Researcher: A tyrosine stands out from one helix of the target, a winged helix-turn-helix domain-containing protein from Bacteroidota. How does a 94-residue minibinder meet it?

Target: METIRIDSDAGIIWQVINDNKDIKITDLKKQTKMEIKNIYLALGWLARENKVLFSERENELAISLIQ

Starting binder: QELEAEELKEVRSEGFTVIFLSYLASGDSKKQYNTFVNAVKEFIKDPEDAEEIAKSFAALKKGEITEKDKKRLKKLFKKHNMDPLIFFLDSLEQ

The predicted pose of the binder on its target:
């Protein structure tokens, strides 16, 4: 079930963002060792649930949690 | 089953929006454009379609996108089951 996989990946991504308060996508990839496609899908899942905010830091996209 | 397929379409579309936001946050170098193209190709398996989509979003980033480009984008989103992005594109014109 693809949605179960994406939901599980989203949980992992959420936890890493929470531990770092604010993190760039490149650092997410390094920390999770996930394939970049799966990171994008997990972030899409979290965005659809209104759980994340996107910002620009040093010419990179950064992600934080919605309070 | 049909609900899951619709949910996946929405999630894929949101994931693609994250790719575009990442490109918007980046500078204007050829390296950053090539990184964007490669990311689009993770979602769009037809390389000609992926490059056309990326080219259109590069034009959008520069404020140079034409109505012809937008029509092609909408057809490509529909072809690749990313119909929710049509709404996103239309909302940018409001």
């Amino acid at each position: 079930m693809e949605t179960i996989r994406i939901d599980s990946d989203a949980g992992i991504i959420w936890q890493v963002i929470n531990d770092n308060k604010d993190i760039k996508i490149t650092d997410l990839k390094k920390q999770t060792k996930m394939e970049i496609k799966n990171i994008y899908l997990a972030l899409g899942w979290l965005a659809r649930e209104n759980k994340v905010l996107f910002s620009e830091r040093e010419n990179e996209l950064a992600i934080s949690l919605i309070q | 089953q049909e609900l899951e397929a619709e949910e996946l379409k929405e999630v894929r579309s949101e994931g693609f929006t994250v790719i575009f936001l990442s490109y918007l946050a980046s500078g204007d170098s050829k390296k950053q454009y090539n990184t964007f193209v490669n990311a689009v190709k993770e979602f769009i398996k037809d390389p000609e379609d992926a490059e056309e989509i990326a080219k259109s979003f590069a034009a959008l980033k520069k404020g140079e996108i034409t109505e012809k480009d937008k029509k092609r984008l909408k057809k490509l989103f529909k072809k690749h089951n990313m119909d929710p992005l049509i709404f996103f594109l239309d909302s940018l014109e409001q």

Modeller: The binder's first helix crosses that tyrosine, Y40, running from the target's T3, W45 and R48 to its F54 and L61. The second helix meets target K37, Y40 and L41. Every structure and outcome here is a prediction, with no measured affinity behind it.

Researcher: Take the binder mutant L8→Y/L21→E/A39→Q. L8 rests on target E2 and T3, L21 on F54 and L61, and A39 on Y40.

Modeller: It ranks far below the starting design, with no reliable placement on the target. Putting a charge against a hydrophobic patch at position 21 is one plausible cause.

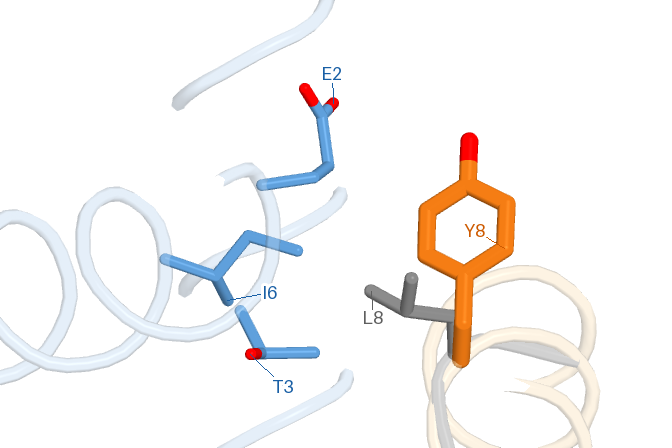
L8→Y by target E2, T3 and I6, with the old side chain gray, the new one orange and target residues blue. The close-ups each come from a single predicted structure, whose polar contacts are dashed; a bond that most other predictions lack is treated as absent in the text.

Researcher: And E2→N/G15→A? The binder's E2 has no lasting contact, and G15 grazes target Y40 and G44.

Modeller: The pair is computed to be favorable and becomes the current lead. N2 stays out of the interface, while A15 packs against target Y40 and L41. The methyl probably fills a gap and steadies the helix, though it isn't tested alone.

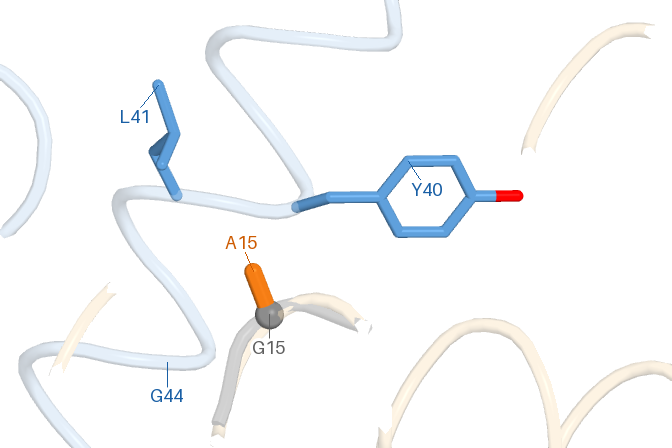
G15→A by target Y40, L41 and G44.

Researcher: What about E4→H/L8→K/S22→I? E4 hydrogen-bonds to target T3, L8 lies against E2 and T3, and S22 touches L61.

Modeller: It is predicted to be very damaging. No dependable complex emerges, so contacts cannot show which mutation is responsible.

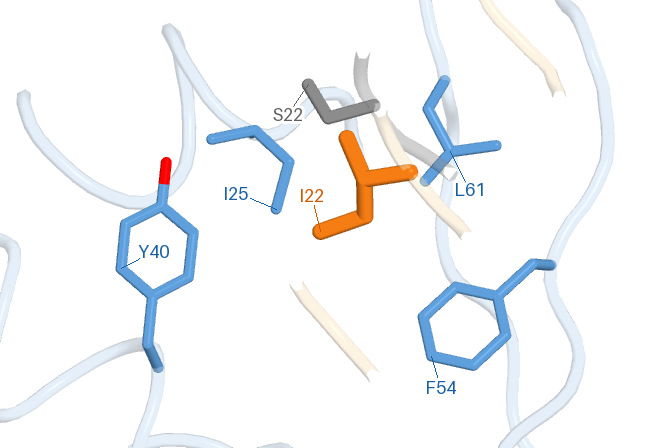
S22→I by target I25, Y40, F54 and L61.

Researcher: In E4→S/E14→N/I19→A, the original residues contact target T3, G44 and Y40, respectively. What happens?

Modeller: The modelled interaction gets much weaker. N14 hydrogen-bonds to the target's G44 backbone and A19 still meets Y40, but S4 loses T3 and binder E7 leaves W45. The shorter side chains may let the helix shift.

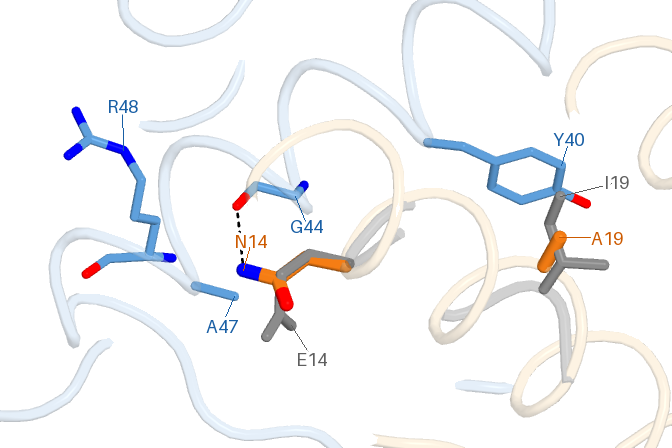
E14→N/I19→A by target Y40, G44, A47 and R48.

Researcher: How does V18→I/I19→V/A58→R fare? V18 sits among target Y40, L43 and F54, I19 touches Y40, and A58 has no steady partner.

Modeller: It ranks higher, and all three mutations join the current lead. I18 and V19 keep the same partners, and R58 gains none. Binder A39 eases off Y40, while R12 approaches target K37. Redistributing bulk around Y40 may improve the fit, but the credit cannot be divided.

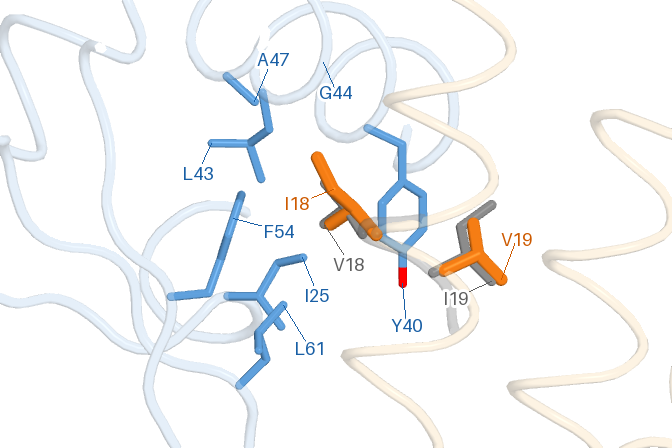
V18→I/I19→V by target Y40, L43 and F54.

Researcher: Consider A39→I/A59→K. A39 now only brushes target Y40, and A59 makes no regular contact.

Modeller: This mutant is expected to be a weaker binder than the current lead. I39 packs on target I36 and Y40, and K59 finds no partner. The added contacts leave the decline unexplained.

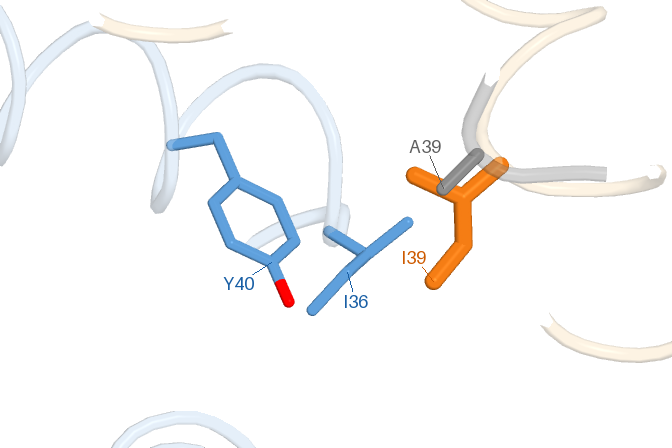
A39→I by target I36 and Y40.

Researcher: What of E4→S/E14→A/I18→L? E4 bonds to target T3, E14 covers G44, and I18 contacts Y40, L43 and F54.

Modeller: It is computed to be strongly unfavorable. A14 and L18 keep those partners, but S4 lets go, binder E7 loses target W45, and L21 loses F54. The helix appears less well seated at both ends.

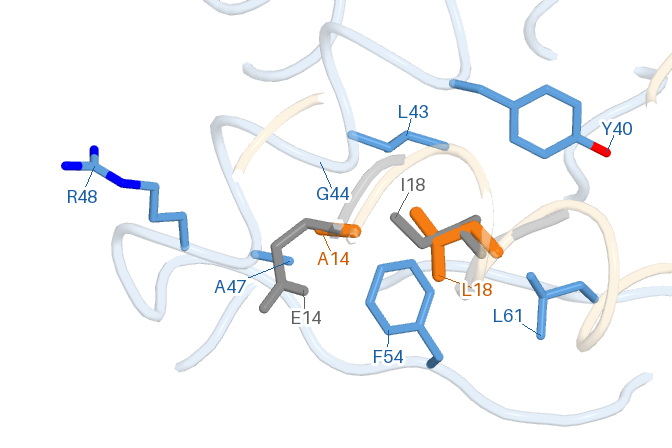
I18→L/E14→A by target Y40, L43, G44 and F54.

Researcher: And the amides, E4→Q/L8→Q/E10→Q? E4 and L8 both touch target T3, and E10 forms a salt bridge with R48.

Modeller: They rank lower. Q8 hydrogen-bonds to T3, but Q4 hardly reaches it, and Q10 lies against R48 without a salt bridge. The new bond probably cannot replace the lost packing and charge pairing.

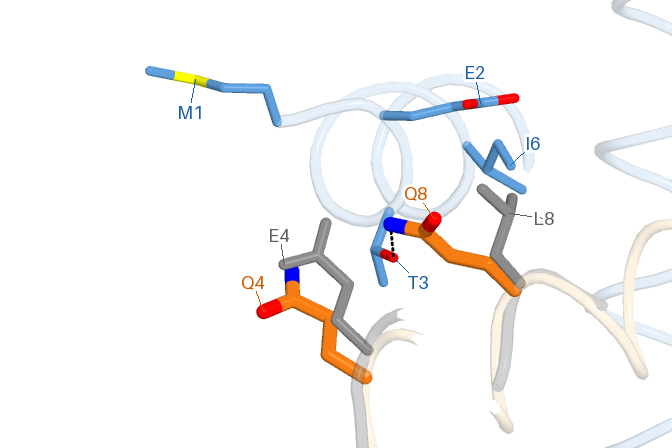
L8→Q/E4→Q by target E2, T3 and I6.

Researcher: How about E4→N/S22→R, replacing the residues against target T3 and L61?

Modeller: The modelled interaction weakens. R22 packs on target I25 and L61 and hydrogen-bonds to Y40, but N4 loses T3 and binder E7 slips off W45. Losses near the start of the helix may outweigh the gains.

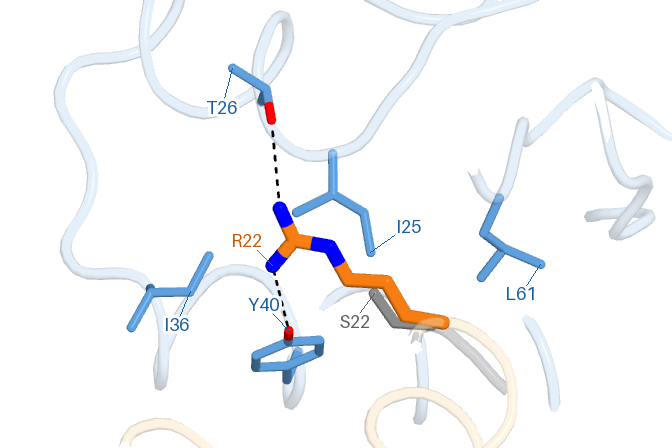
S22→R by target I25, Y40 and L61.

Researcher: Take L21→M/K45→E. L21 lies on target F54 and L61, and binder K45 sits near the similarly charged target K37.

Modeller: The pair is predicted to be tolerated, ranking about level, so the current lead stays. M21 keeps both partners, as suits a flexible hydrophobic residue. E45 has no steady contact, and removing the like charge brings no evident gain.

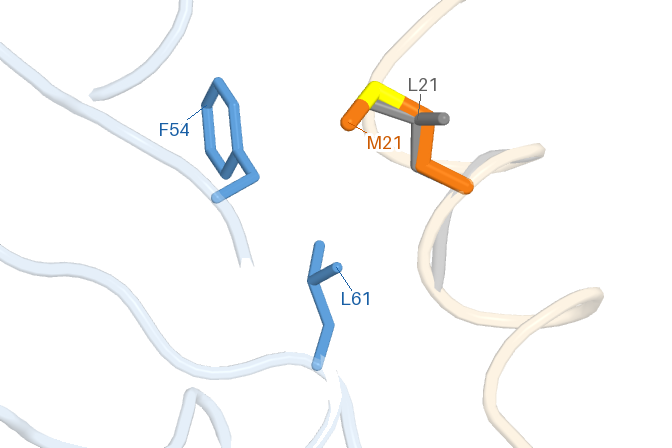
L21→M by target F54 and L61.

Researcher: What does E4→F/E10→D/R12→Y do? E4 bonds to target T3, E10 pairs with R48, and R12 is near K37.

Modeller: It is computed to be unfavorable. D10 keeps the salt bridge, and Y12 bonds to target E2 and packs on L41. F4 touches T3 but cannot supply the side-chain hydrogen bond, which may be the cost.

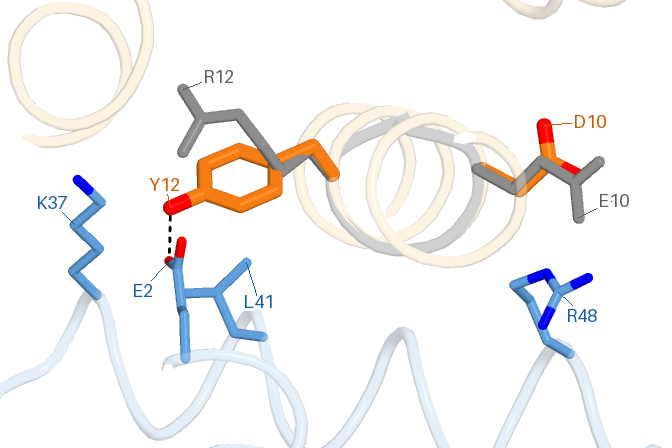
R12→Y/E10→D by target E2, K37, L41 and R48.

Researcher: And E10→F/E14→V/V19→D, at residues facing target R48, G44 and Y40, respectively?

Modeller: A much weaker binder is expected. Each keeps its neighbor, but the salt bridge from position 10 goes, and binder E7, V11 and L21 lose target W45, I6 and F54. Pressing aspartate against an aromatic ring is probably costly too.

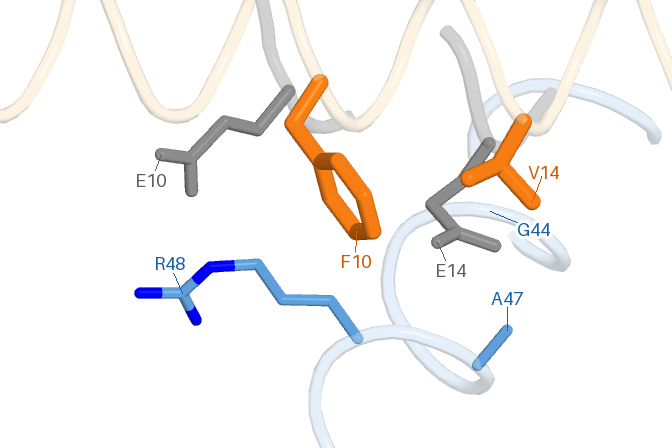
E14→V/E10→F by target G44, A47 and R48.

Researcher: What happens with L21→A/F43→Y? L21 spans target F54 and L61, while F43 nestles against K37, Y40 and L41.

Modeller: The mutant ranks far lower. A21 reaches only L61, and Y43 barely meets its former partners. Binder E42 trades its backbone hydrogen bond with K37 for a salt bridge. Both hydrophobic contacts are eroded, so either could explain the fall.

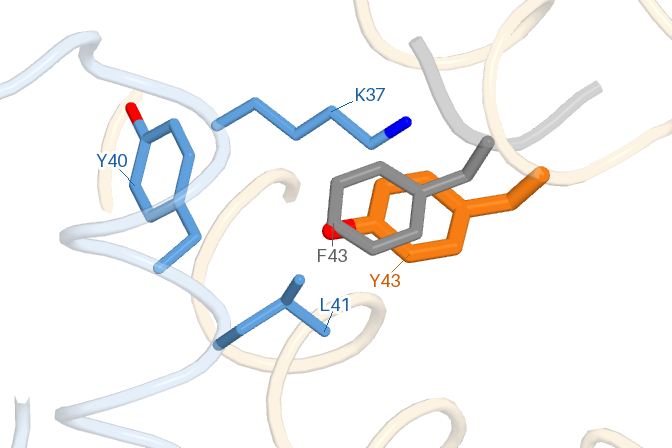
F43→Y by target K37, Y40 and L41.

Researcher: Consider E7→D/L8→I/A39→S. E7 packs on target W45 and pairs with R48, L8 touches E2 and T3, and A39 skims Y40.

Modeller: It is predicted to be highly damaging. D7 keeps the salt bridge but misses W45, I8 retains only T3, and S39 still skims Y40. Glutamate's length seems to matter alongside its charge.

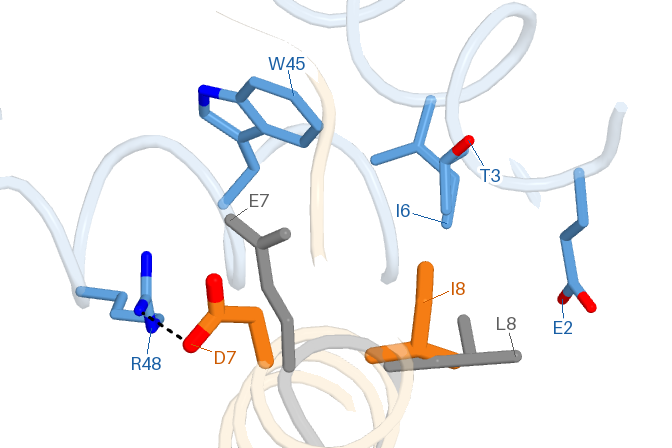
L8→I/E7→D by target E2, T3, W45 and R48.

Researcher: And E7→W/I18→L? E7 meets target W45 and R48, and I18 meets Y40, L43 and F54.

Modeller: The modelled interaction becomes far weaker. W7 packs on W45, R48 and E49 but forms no salt bridge. L18 keeps its partners, yet binder L21 loses F54, as in the earlier L18 mutant. Leucine's branching may disturb that neighbor.

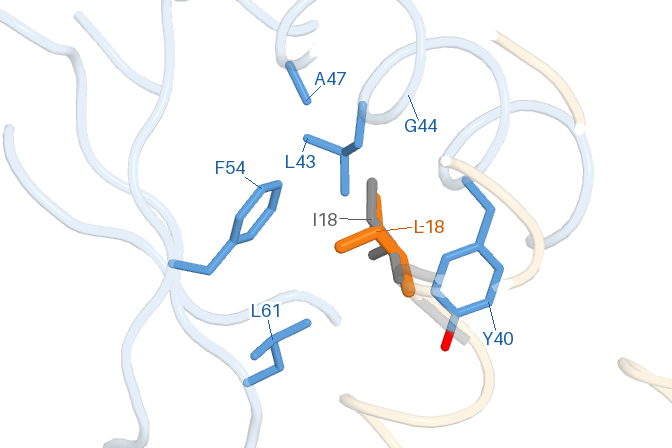
I18→L by target Y40, L43 and F54.

Researcher: What about E4→S/I18→V, changing the bond donor or acceptor beside target T3 and the residue among Y40, L43 and F54?

Modeller: It ranks lower. V18 holds the same partners, while S4 loses T3 and binder E7 leaves W45. That loss at W45 accompanies every serine or asparagine at position 4, suggesting that E4 helps position the helix.

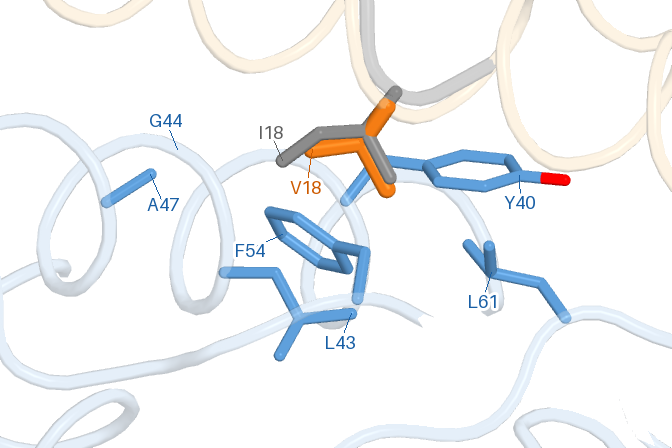
I18→V by target Y40, L43 and F54.

Researcher: How does R12→E/S26→W do? R12 is close to target K37, and S26 grazes N59.

Modeller: It is computed to be unfavorable. E12 only brushes target L41, with no salt bridge to K37. W26 packs on E60, but binder L8 loses T3. Reversing the charge apparently finds no useful partner.

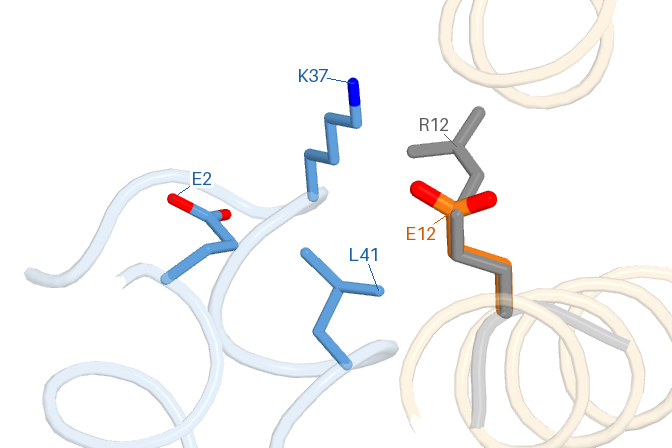
R12→E by target E2, K37 and L41.

Researcher: Take E14→F/L21→Y. E14 lies over target G44, and L21 on F54 and L61.

Modeller: Weaker binding is predicted. F14 spreads across G44, A47 and R48, but Y21 keeps only L61. The ring may fit that patch less well than leucine or methionine.

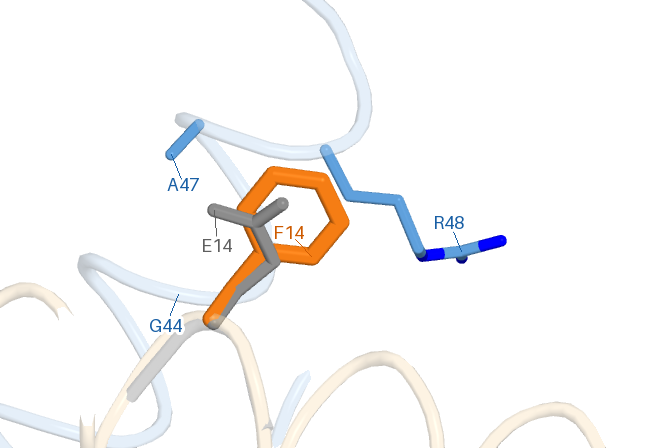
E14→F by target G44, A47 and R48.

Researcher: And E7→P/E10→Y/S26→Q? Both glutamates pair with target R48, E7 also touches W45, and S26 barely reaches N59.

Modeller: The mutant is predicted to be severely damaging. P7 loses steady contact, Y10 merely packs on R48, and Q26 still barely reaches N59. The salt bridges vanish, and proline probably distorts the helix.

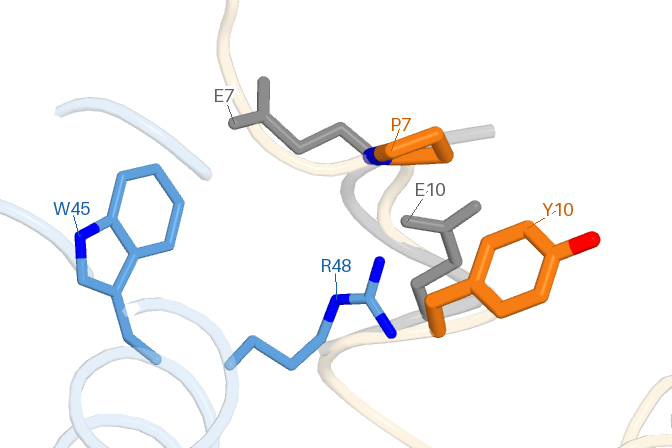
E7→P/E10→Y by target W45 and R48.

Researcher: Which design comes out on top?

Modeller: The one carrying E2→N/G15→A/V18→I/I19→V/A58→R. It ranks far above the start, with a confidently predicted interface.

Final binder: QNLEAEELKEVRSEAFTIVFLSYLASGDSKKQYNTFVNAVKEFIKDPEDAEEIAKSFRALKKGEITEKDKKRLKKLFKKHNMDPLIFFLDSLEQ

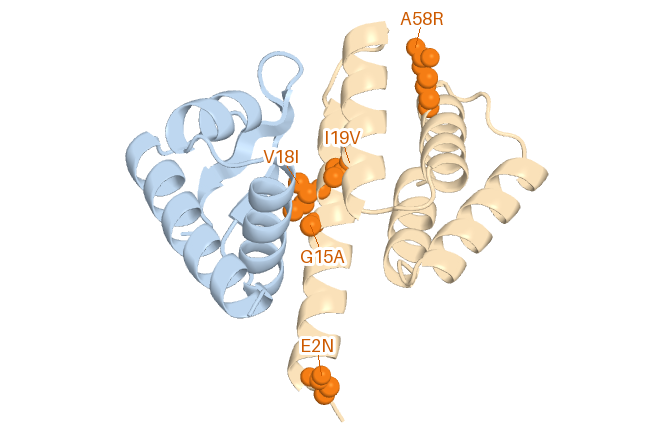
The final complex, with the target pale blue, the binder pale orange and side chains that differ from the start as orange spheres.

Researcher: So what does this target want from a binder?

Modeller: The predictions favor a closely fitted hydrophobic center: binder A15, I18 and V19 around target Y40, leucine or methionine at 21 against F54 and L61, and F43 beside Y40 and L41. Toward the helix's start, they favor L8 against target E2 and T3, V11 against I6 and W45, and glutamates at 4, 7 and 10 to engage T3, W45 and R48.

They disfavor designs that shorten E4 or E7, remove the salt bridges to target R48, put acids at 19 or 21, or use leucine at 18. Extra contacts from larger side chains are no guarantee of a gain. Since the mutations all come in combinations, each single-position preference remains an inference.